The target is thioredoxin.

Target sequence: MTTTHSIPVVDDDHFTAEVLEAERPVLVDFTAAWCPPCRMMKPVLEELAAERDDLAIVQVDVEDSTITAARYGVLSMPTFILFRGGAPVTQLVGARPKRRLERELDAVL

Starting nanobody binder, numbered sequentially along its chain: QLQLVESGGGLVQAGGSMRLSCAASRNLINFYAGWHRQAPGKQRELVAKIWFRAPDYADSVKGRFTISRDNTKNTVYLQMNSLKVEDTAVYYCAAVLIGGEEPYWGQGTQVTVSS

Predicted starting complex, target first:
Amino acid sequence: MTTTHSIPVVDDDHFTAEVLEAERPVLVDFTAAWCPPCRMMKPVLEELAAERDDLAIVQVDVEDSTITAARYGVLSMPTFILFRGGAPVTQLVGARPKRRLERELDAVL
Amino acid sequence: QLQLVESGGGLVQAGGSMRLSCAASRNLINFYAGWHRQAPGKQRELVAKIWFRAPDYADSVKGRFTISRDNTKNTVYLQMNSLKVEDTAVYYCAAVLIGGEEPYWGQGTQVTVSS
């Protein structure tokens, strides 16, 4: 029996160590459990994780990690923020097709 | 198309230490990585895995084994201390991609602990 391995979830206590202090860029998907567009993005993010080795991909649950969501002004889900060197370098609000997300990431990587 | 190659196994006396290495053919940035073992006549069992949040260990090795990884060398390690005869097994490196179901496996390395 095989088990699907989920995108890692980072909470308020671990965000600094896992995202801000990471040596490689980190794409953070700010998500919520009751967010249908967020669920639509899961396969897109899994495809990117399979194809790319230039960034890590993680999620923050905005209902569990309210301090982090507030710090970065996340008002709607999904919101994608690419972090590099401890700072946000782009913020992308809303679900989008894989090709568009890739183009937006490539513009700042 | 990930290849995993284990090294570092061999013969060690009970109470001793040994470090296993697993070299990956590519960057493991979006993989869960781990070690499994299989003793003669037994089912393969998880020993340790490492993912974004924290390492996780089988109860039988907690406090004795430490999993770690070196992202610059695409390598995963298992430090084994206070070895016991029951730790004798073939140790396999495993890696599974985020969203994936089937691990990639190495060919295994023999660890033999003598009393």

All structures and effects on binding described here are computed, and none has been tested by experiment.

## Candidate 1

What does R26N+G99A, in the binder's CDR1 and CDR3 loops, do to the starting design?

Result: It comes out far behind in the prediction, and the starting design remains the incumbent. Binder Arg26 only grazes target Ala50, whereas binder Gly99 hydrogen-bonds to target His5, backbone to backbone. An added methyl group may hinder that close approach, but the candidate cannot be placed reliably enough to tell.

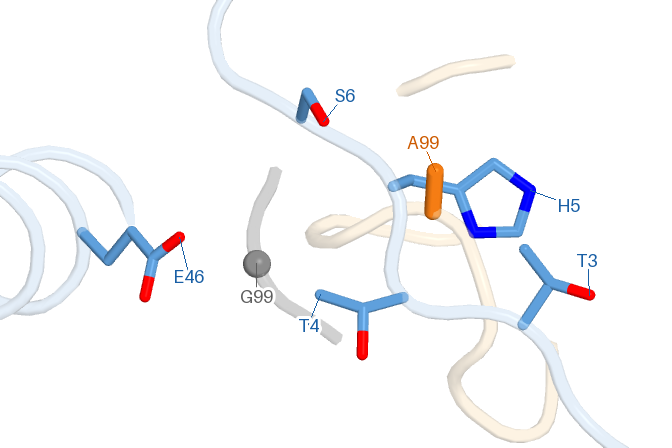
G99A laid onto the incumbent's pose, with the old residue gray, the new one orange, and target residues including Thr4, His5 and Ser6 blue. Dashes in these pictures mark polar contacts in a single prediction; a bond that most other predictions lack is treated as absent in the text.

## Candidate 2

How does R26I+I98L, in the same two loops, fare?

Result: The pair is predicted to be strongly deleterious. The incumbent's Ile98 nestles against target Ile7, Pro8 and Ala49. With no dependable model of the new complex, neither substitution can be singled out.

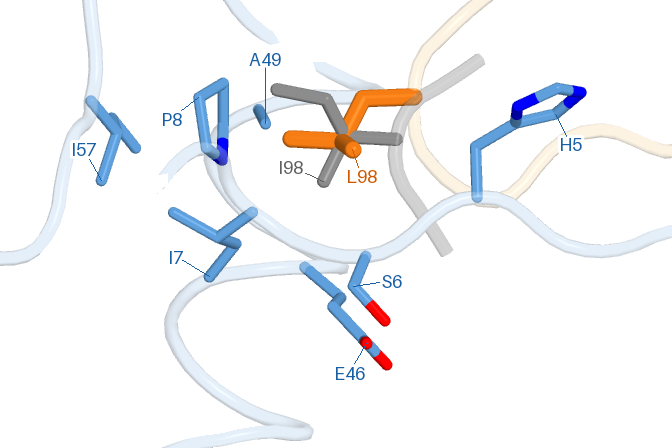
I98L near target Ile7, Pro8 and Ala49.

## Candidate 3

What if F52L replaces an aromatic ring in CDR2 with a branched side chain?

Result: The change is predicted to be neutral and is not kept. Binder Phe52 touches target Glu18 and Val58, while leucine reaches only Glu18, so the Val58 contact seems to matter little here.

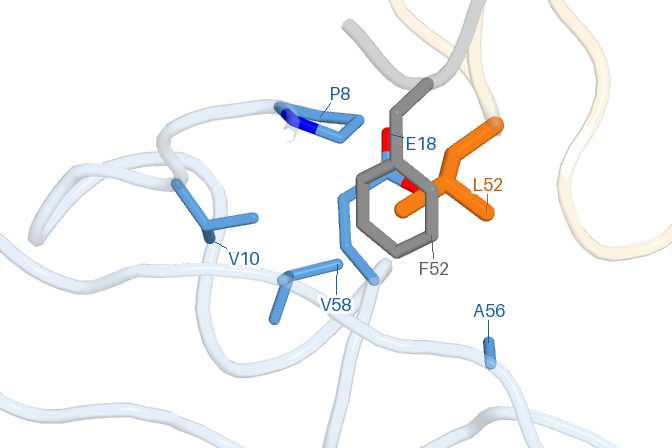
F52L beside target Glu18 and Val58.

## Candidate 4

What follows from A54R+V96H, in CDR2 and CDR3?

Result: This candidate comes out ahead in the prediction and becomes the incumbent. Binder Ala54 has no steady partner, but arginine lies against target His14 and forms a salt bridge with Glu18 on the same helix. Binder His96 keeps valine's contact with target His5 and adds a hydrogen bond, while binder Arg26 and Trp51 also gain contacts. Either new polar interaction could contribute.

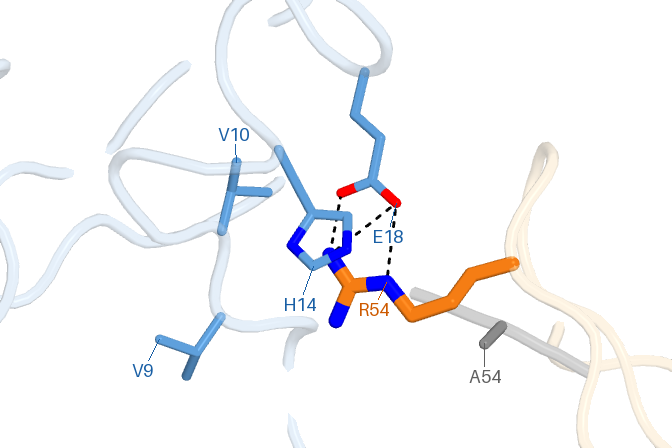
A54R with target His14 and Glu18.

## Candidate 5

How does the design respond to L97G+I98L, side by side in CDR3?

Result: It falls behind in the prediction. Binder Leu97 rests on target Ala50, whereas glycine merely brushes target Thr3 and His5. Binder Leu98 retains isoleucine's partners and adds target His5, so the cost may lie in the lost side chain and looser backbone at position 97.

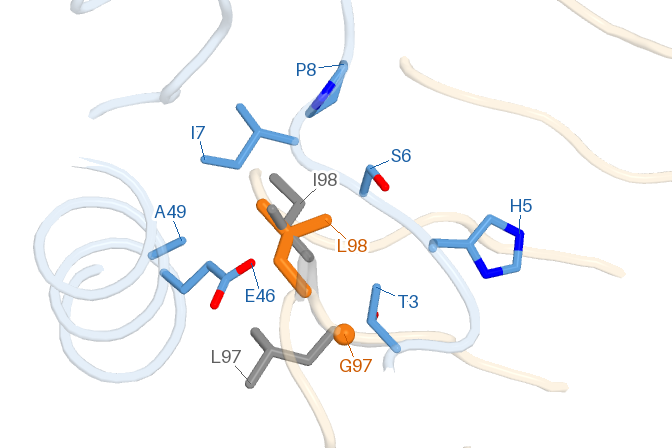
L97G+I98L near target His5, Ile7, Pro8 and Ala49.

## Candidate 6

What is the effect of I29D+H96N, in CDR1 and CDR3?

Result: The pair is predicted to be deleterious. Binder Ile29 fits against target Arg24, Asp53, Leu55 and Ala56. Aspartate forms a salt bridge with that arginine but loses Asp53 and Leu55, and neighboring binder Asn30 loses its bond to the target Arg52 backbone. Binder Asn96 touches target His5 without histidine's hydrogen bond. The new charge pair apparently does not repay these losses.

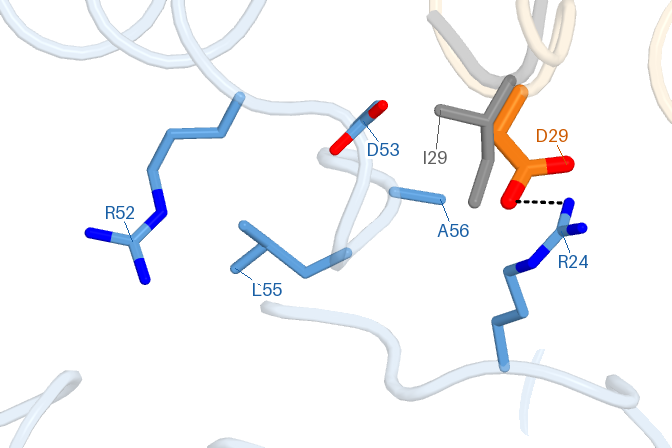
I29D among target Arg24, Asp53, Leu55 and Ala56.

## Candidate 7

Where does F52L+R54A, both in CDR2, leave the design?

Result: It comes out behind in the prediction. Binder Ala54 gives up arginine's contact with target His14 and salt bridge to Glu18. Binder Leu52 keeps target Glu18 but loses Ala22, and binder Trp51 also sheds contacts. Since F52L alone is neutral in candidate 3, the missing arginine is the likelier cause.

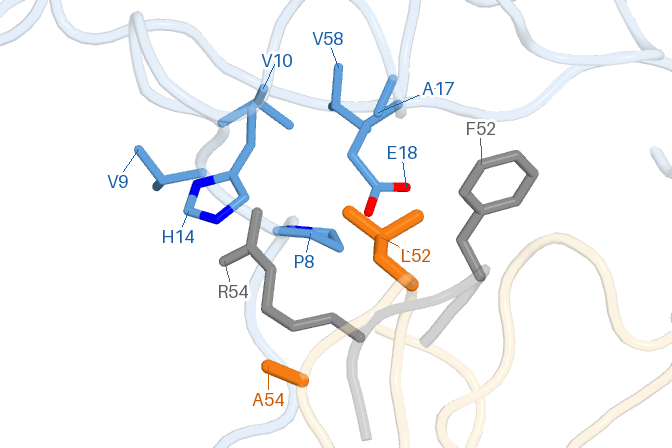
F52L+R54A near target His14, Glu18 and Val58.

## Candidate 8

What happens with F52V+I98D, in CDR2 and CDR3?

Result: The prediction puts it far behind, with no trustworthy placement on the target. Valine shortens binder residue 52, and aspartate brings a charge to the position facing target Ile7, Pro8 and Ala49. Burying a carboxylate on that nonpolar patch is probably costly, though its effect is not isolated.

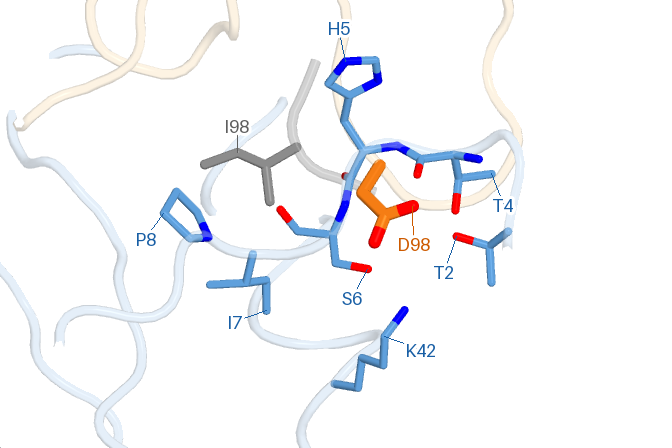
I98D laid onto the incumbent's pose near target Ser6, Ile7 and Pro8.

## Candidate 9

How about N30G+W51P, in CDR1 and CDR2?

Result: These substitutions are predicted to be strongly deleterious, and the complex becomes uncertain. The incumbent's Asn30 hydrogen-bonds to the target backbone at Arg52, Leu55 and Ile57, while binder Trp51 covers target Pro8, Val10, Glu18 and Val58. Glycine removes the bonding amide, and proline removes the broad ring and may bend CDR2. Either could account for the drop.

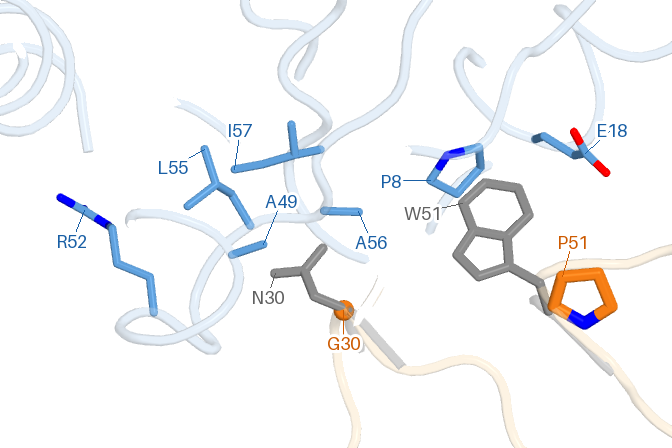
N30G+W51P laid onto the incumbent's pose, with target Pro8, Glu18, Arg52, Leu55 and Ile57.

## Candidate 10

What does P55T+I98L, in CDR2 and CDR3, do?

Result: It comes out ahead in the prediction, and both substitutions are carried forward. Binder residue 55 has no steady target contact before or after, and Leu98 meets the same target Ile7, Pro8 and Ala49 as isoleucine, so their own contacts do not explain the gain. Binder Phe52 newly reaches target Pro8 and Val10, suggesting that CDR2 may settle differently without proline.

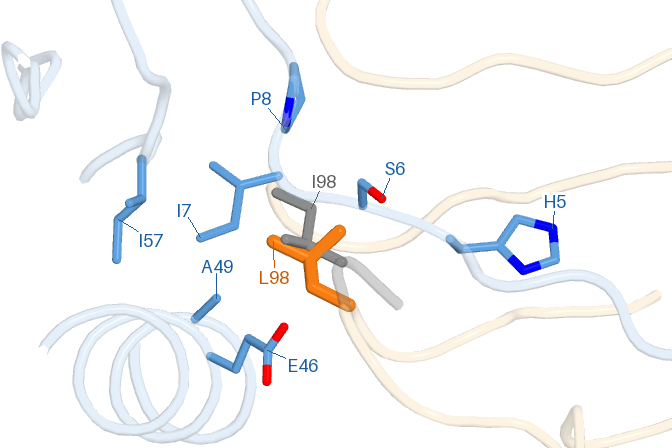
I98L facing target Ile7, Pro8 and Ala49.

## Candidate 11

How does Y32Q+L98I, in CDR1 and CDR3, compare with the incumbent?

Result: It lands far behind in the prediction. Binder Tyr32 lies against target His5 and Ser6 and hydrogen-bonds to the Ser6 backbone, while glutamine keeps only the His5 contact. Binder Ile98 trades target Pro8 for His5 and Ser6. Earlier incumbents tolerate isoleucine, so losing tyrosine probably matters more.

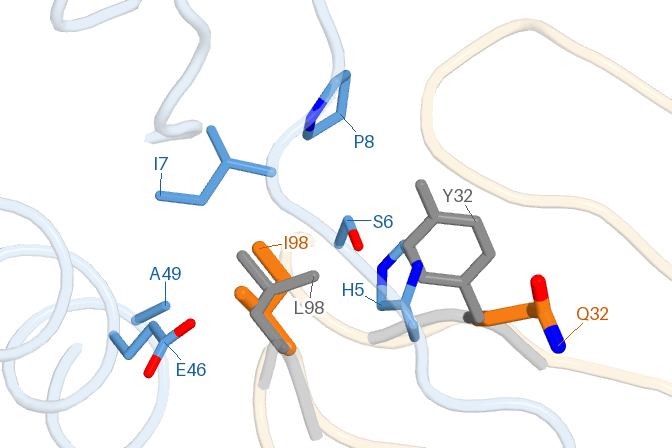
Y32Q+L98I with target His5, Ser6, Ile7 and Pro8.

## Candidate 12

What if H96V restores the original valine in CDR3?

Result: The two designs come out about level in the prediction, and His96 stays. Both side chains touch target His5, and histidine no longer hydrogen-bonds to it in this incumbent. This hints that the gain in candidate 4 owes more to binder Arg54.

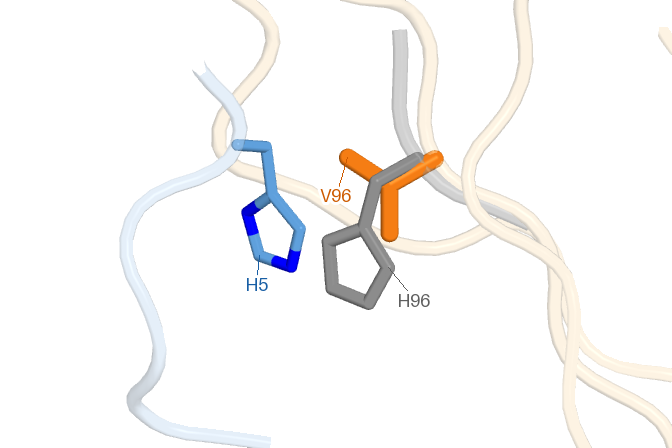
H96V beside target His5.

## Candidate 13

What does F52L do in a CDR2 that now carries Arg54 and Thr55?

Result: It is predicted to be beneficial and joins the incumbent. Binder Leu52 keeps target Pro8, Glu18 and Val58 while releasing Val10 and Ala56. The backbone of binder Arg53 gains a hydrogen bond to target Glu18, and binder Ile29 and Tyr32 regain target Leu55 and Pro8, respectively. The smaller side chain may let this altered loop seat better, which would explain why the same substitution is neutral in the starting design.

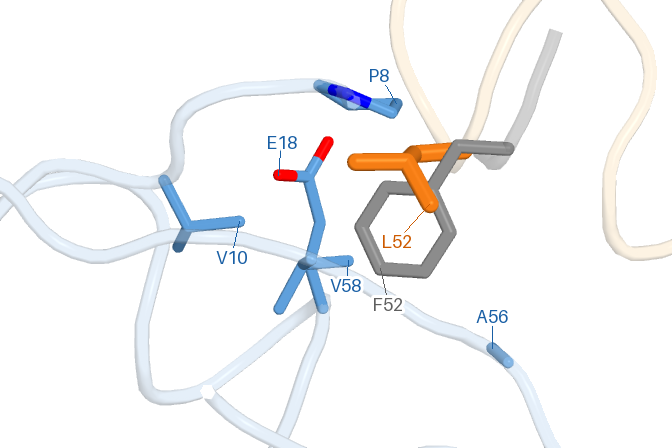
F52L among target Pro8, Glu18 and Val58.

## Candidate 14

What comes of R54G in CDR2?

Result: It is predicted to be strongly deleterious. Binder Arg54 forms a salt bridge with target Glu18, touches His14 and hydrogen-bonds to the Val9 backbone, whereas glycine offers only a backbone bond to Glu18. Binder Leu52 also loses target Pro8 and Val58. A new salt bridge from binder Arg53 to target Glu21 does not appear to compensate.

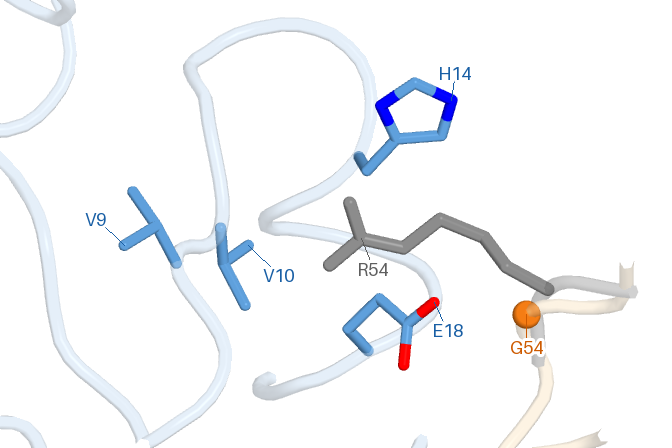
R54G near target Val9, His14 and Glu18.

## Candidate 15

How does Y32L, an aromatic-to-aliphatic swap in CDR1, turn out?

Result: The candidate comes out far behind in the prediction. Leucine still meets target His5 but lacks tyrosine's contact with Pro8 and bond to the Ser6 backbone. Binder His96 and Leu98 also lose target His5 and Ala49, respectively. Hydrophobicity alone seems insufficient here.

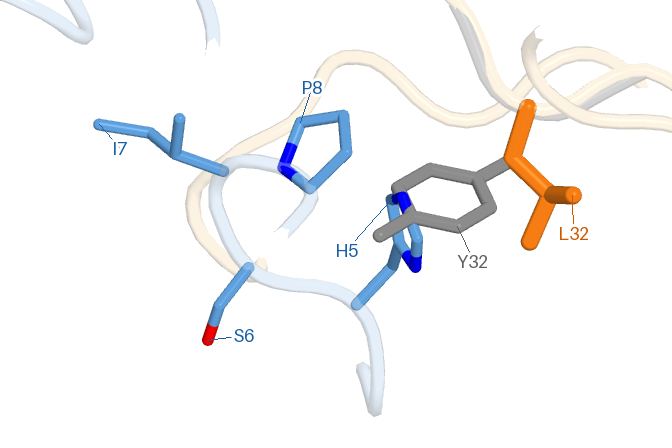
Y32L beside target His5, Ser6 and Pro8.

## Candidate 16

What happens when R53N puts an uncharged amide in CDR2?

Result: The substitution is predicted to be neutral, and Arg53 stays. Both residues touch target Glu18 and bond to it through their own backbone, which may explain the tolerance. Asparagine's added bond to the target Ala17 backbone brings no evident advantage.

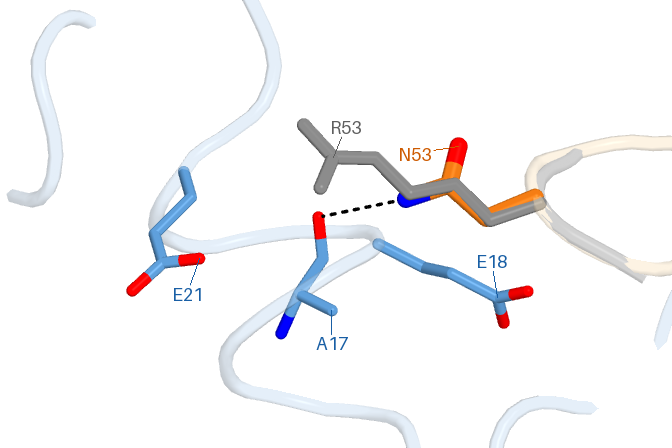
R53N with target Ala17, Glu18 and Glu21.

## Candidate 17

What about Y32S, which carries a hydroxyl on a shorter CDR1 side chain?

Result: In the prediction it trails far behind. Binder Ser32 only skims target His5 and loses Ser6 and Pro8, although binder Arg53 gains a bond to the target Glu21 backbone. Taken with glutamine and leucine, this suggests that tyrosine's ring both fills the space and positions its hydroxyl.

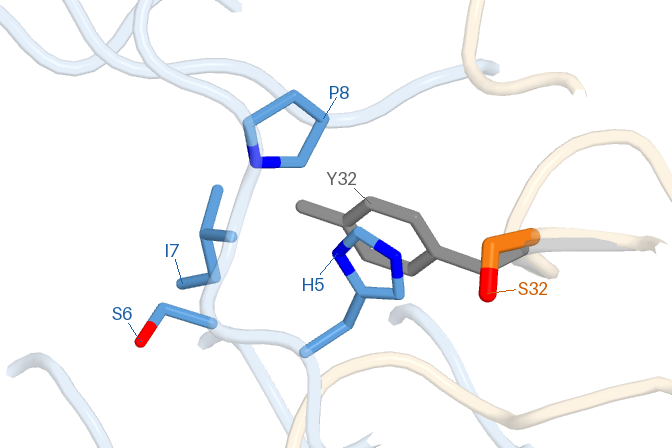
Y32S near target His5, Ser6 and Pro8.

## Candidate 18

How does K49L+H96A, in CDR2 and CDR3, fare?

Result: The pair is predicted to be strongly deleterious, and no convincing complex emerges. The incumbent's Lys49 has only a glancing contact with target Thr3, and binder His96 leans on target His5. Alanine may be too small where valine suffices, or lysine may support the binder's own structure, but the contacts do not settle it.

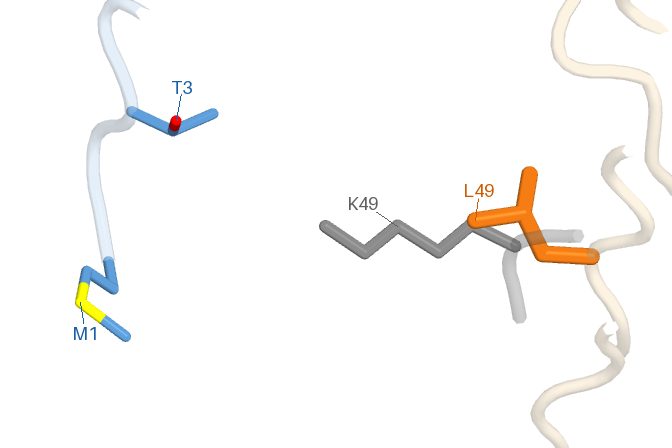
K49L with target Met1 and Thr3.

## What the predictions favor

The best design overall is candidate 13, which carries F52L+A54R+P55T+V96H+I98L and comes out far ahead of the starting design in the prediction.

Final sequence: QLQLVESGGGLVQAGGSMRLSCAASRNLINFYAGWHRQAPGKQRELVAKIWLRRTDYADSVKGRFTISRDNTKNTVYLQMNSLKVEDTAVYYCAAHLLGGEEPYWGQGTQVTVSS

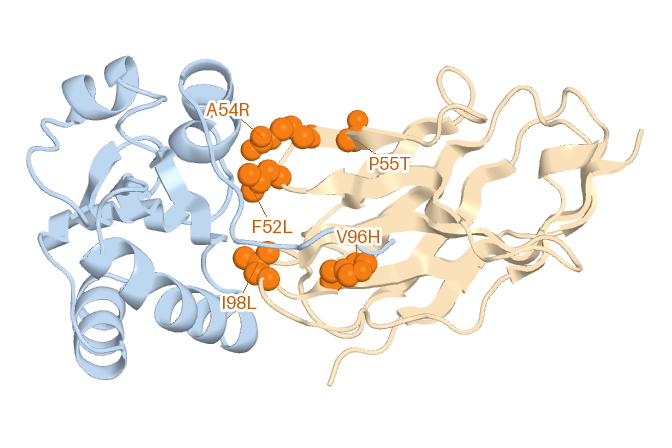
The final complex, with the target pale blue, the binder pale orange and the side chains that differ from the start as orange spheres.

The clearest predicted preferences are for binder Tyr32, whose ring and hydroxyl engage the target's N-terminal loop, and binder Arg54, whose long, positive side chain reaches target Glu18. At binder position 52, leucine is favored over phenylalanine only with the other retained substitutions in place. Position 53 accepts arginine or asparagine, and position 96 histidine or valine.

Paired substitutions give less certain guidance. They favor nonpolar side chains at binder positions 29, 51, 97 and 98, the Asn30 amide for bonding to exposed target backbone, and Gly99 where the two main chains meet. Thr55 and Leu98 are supported only as a pair.

The predictions argue against shortening binder Tyr32 or Arg54, putting aspartate at nonpolar contact positions, and giving up a close fit for a new salt bridge.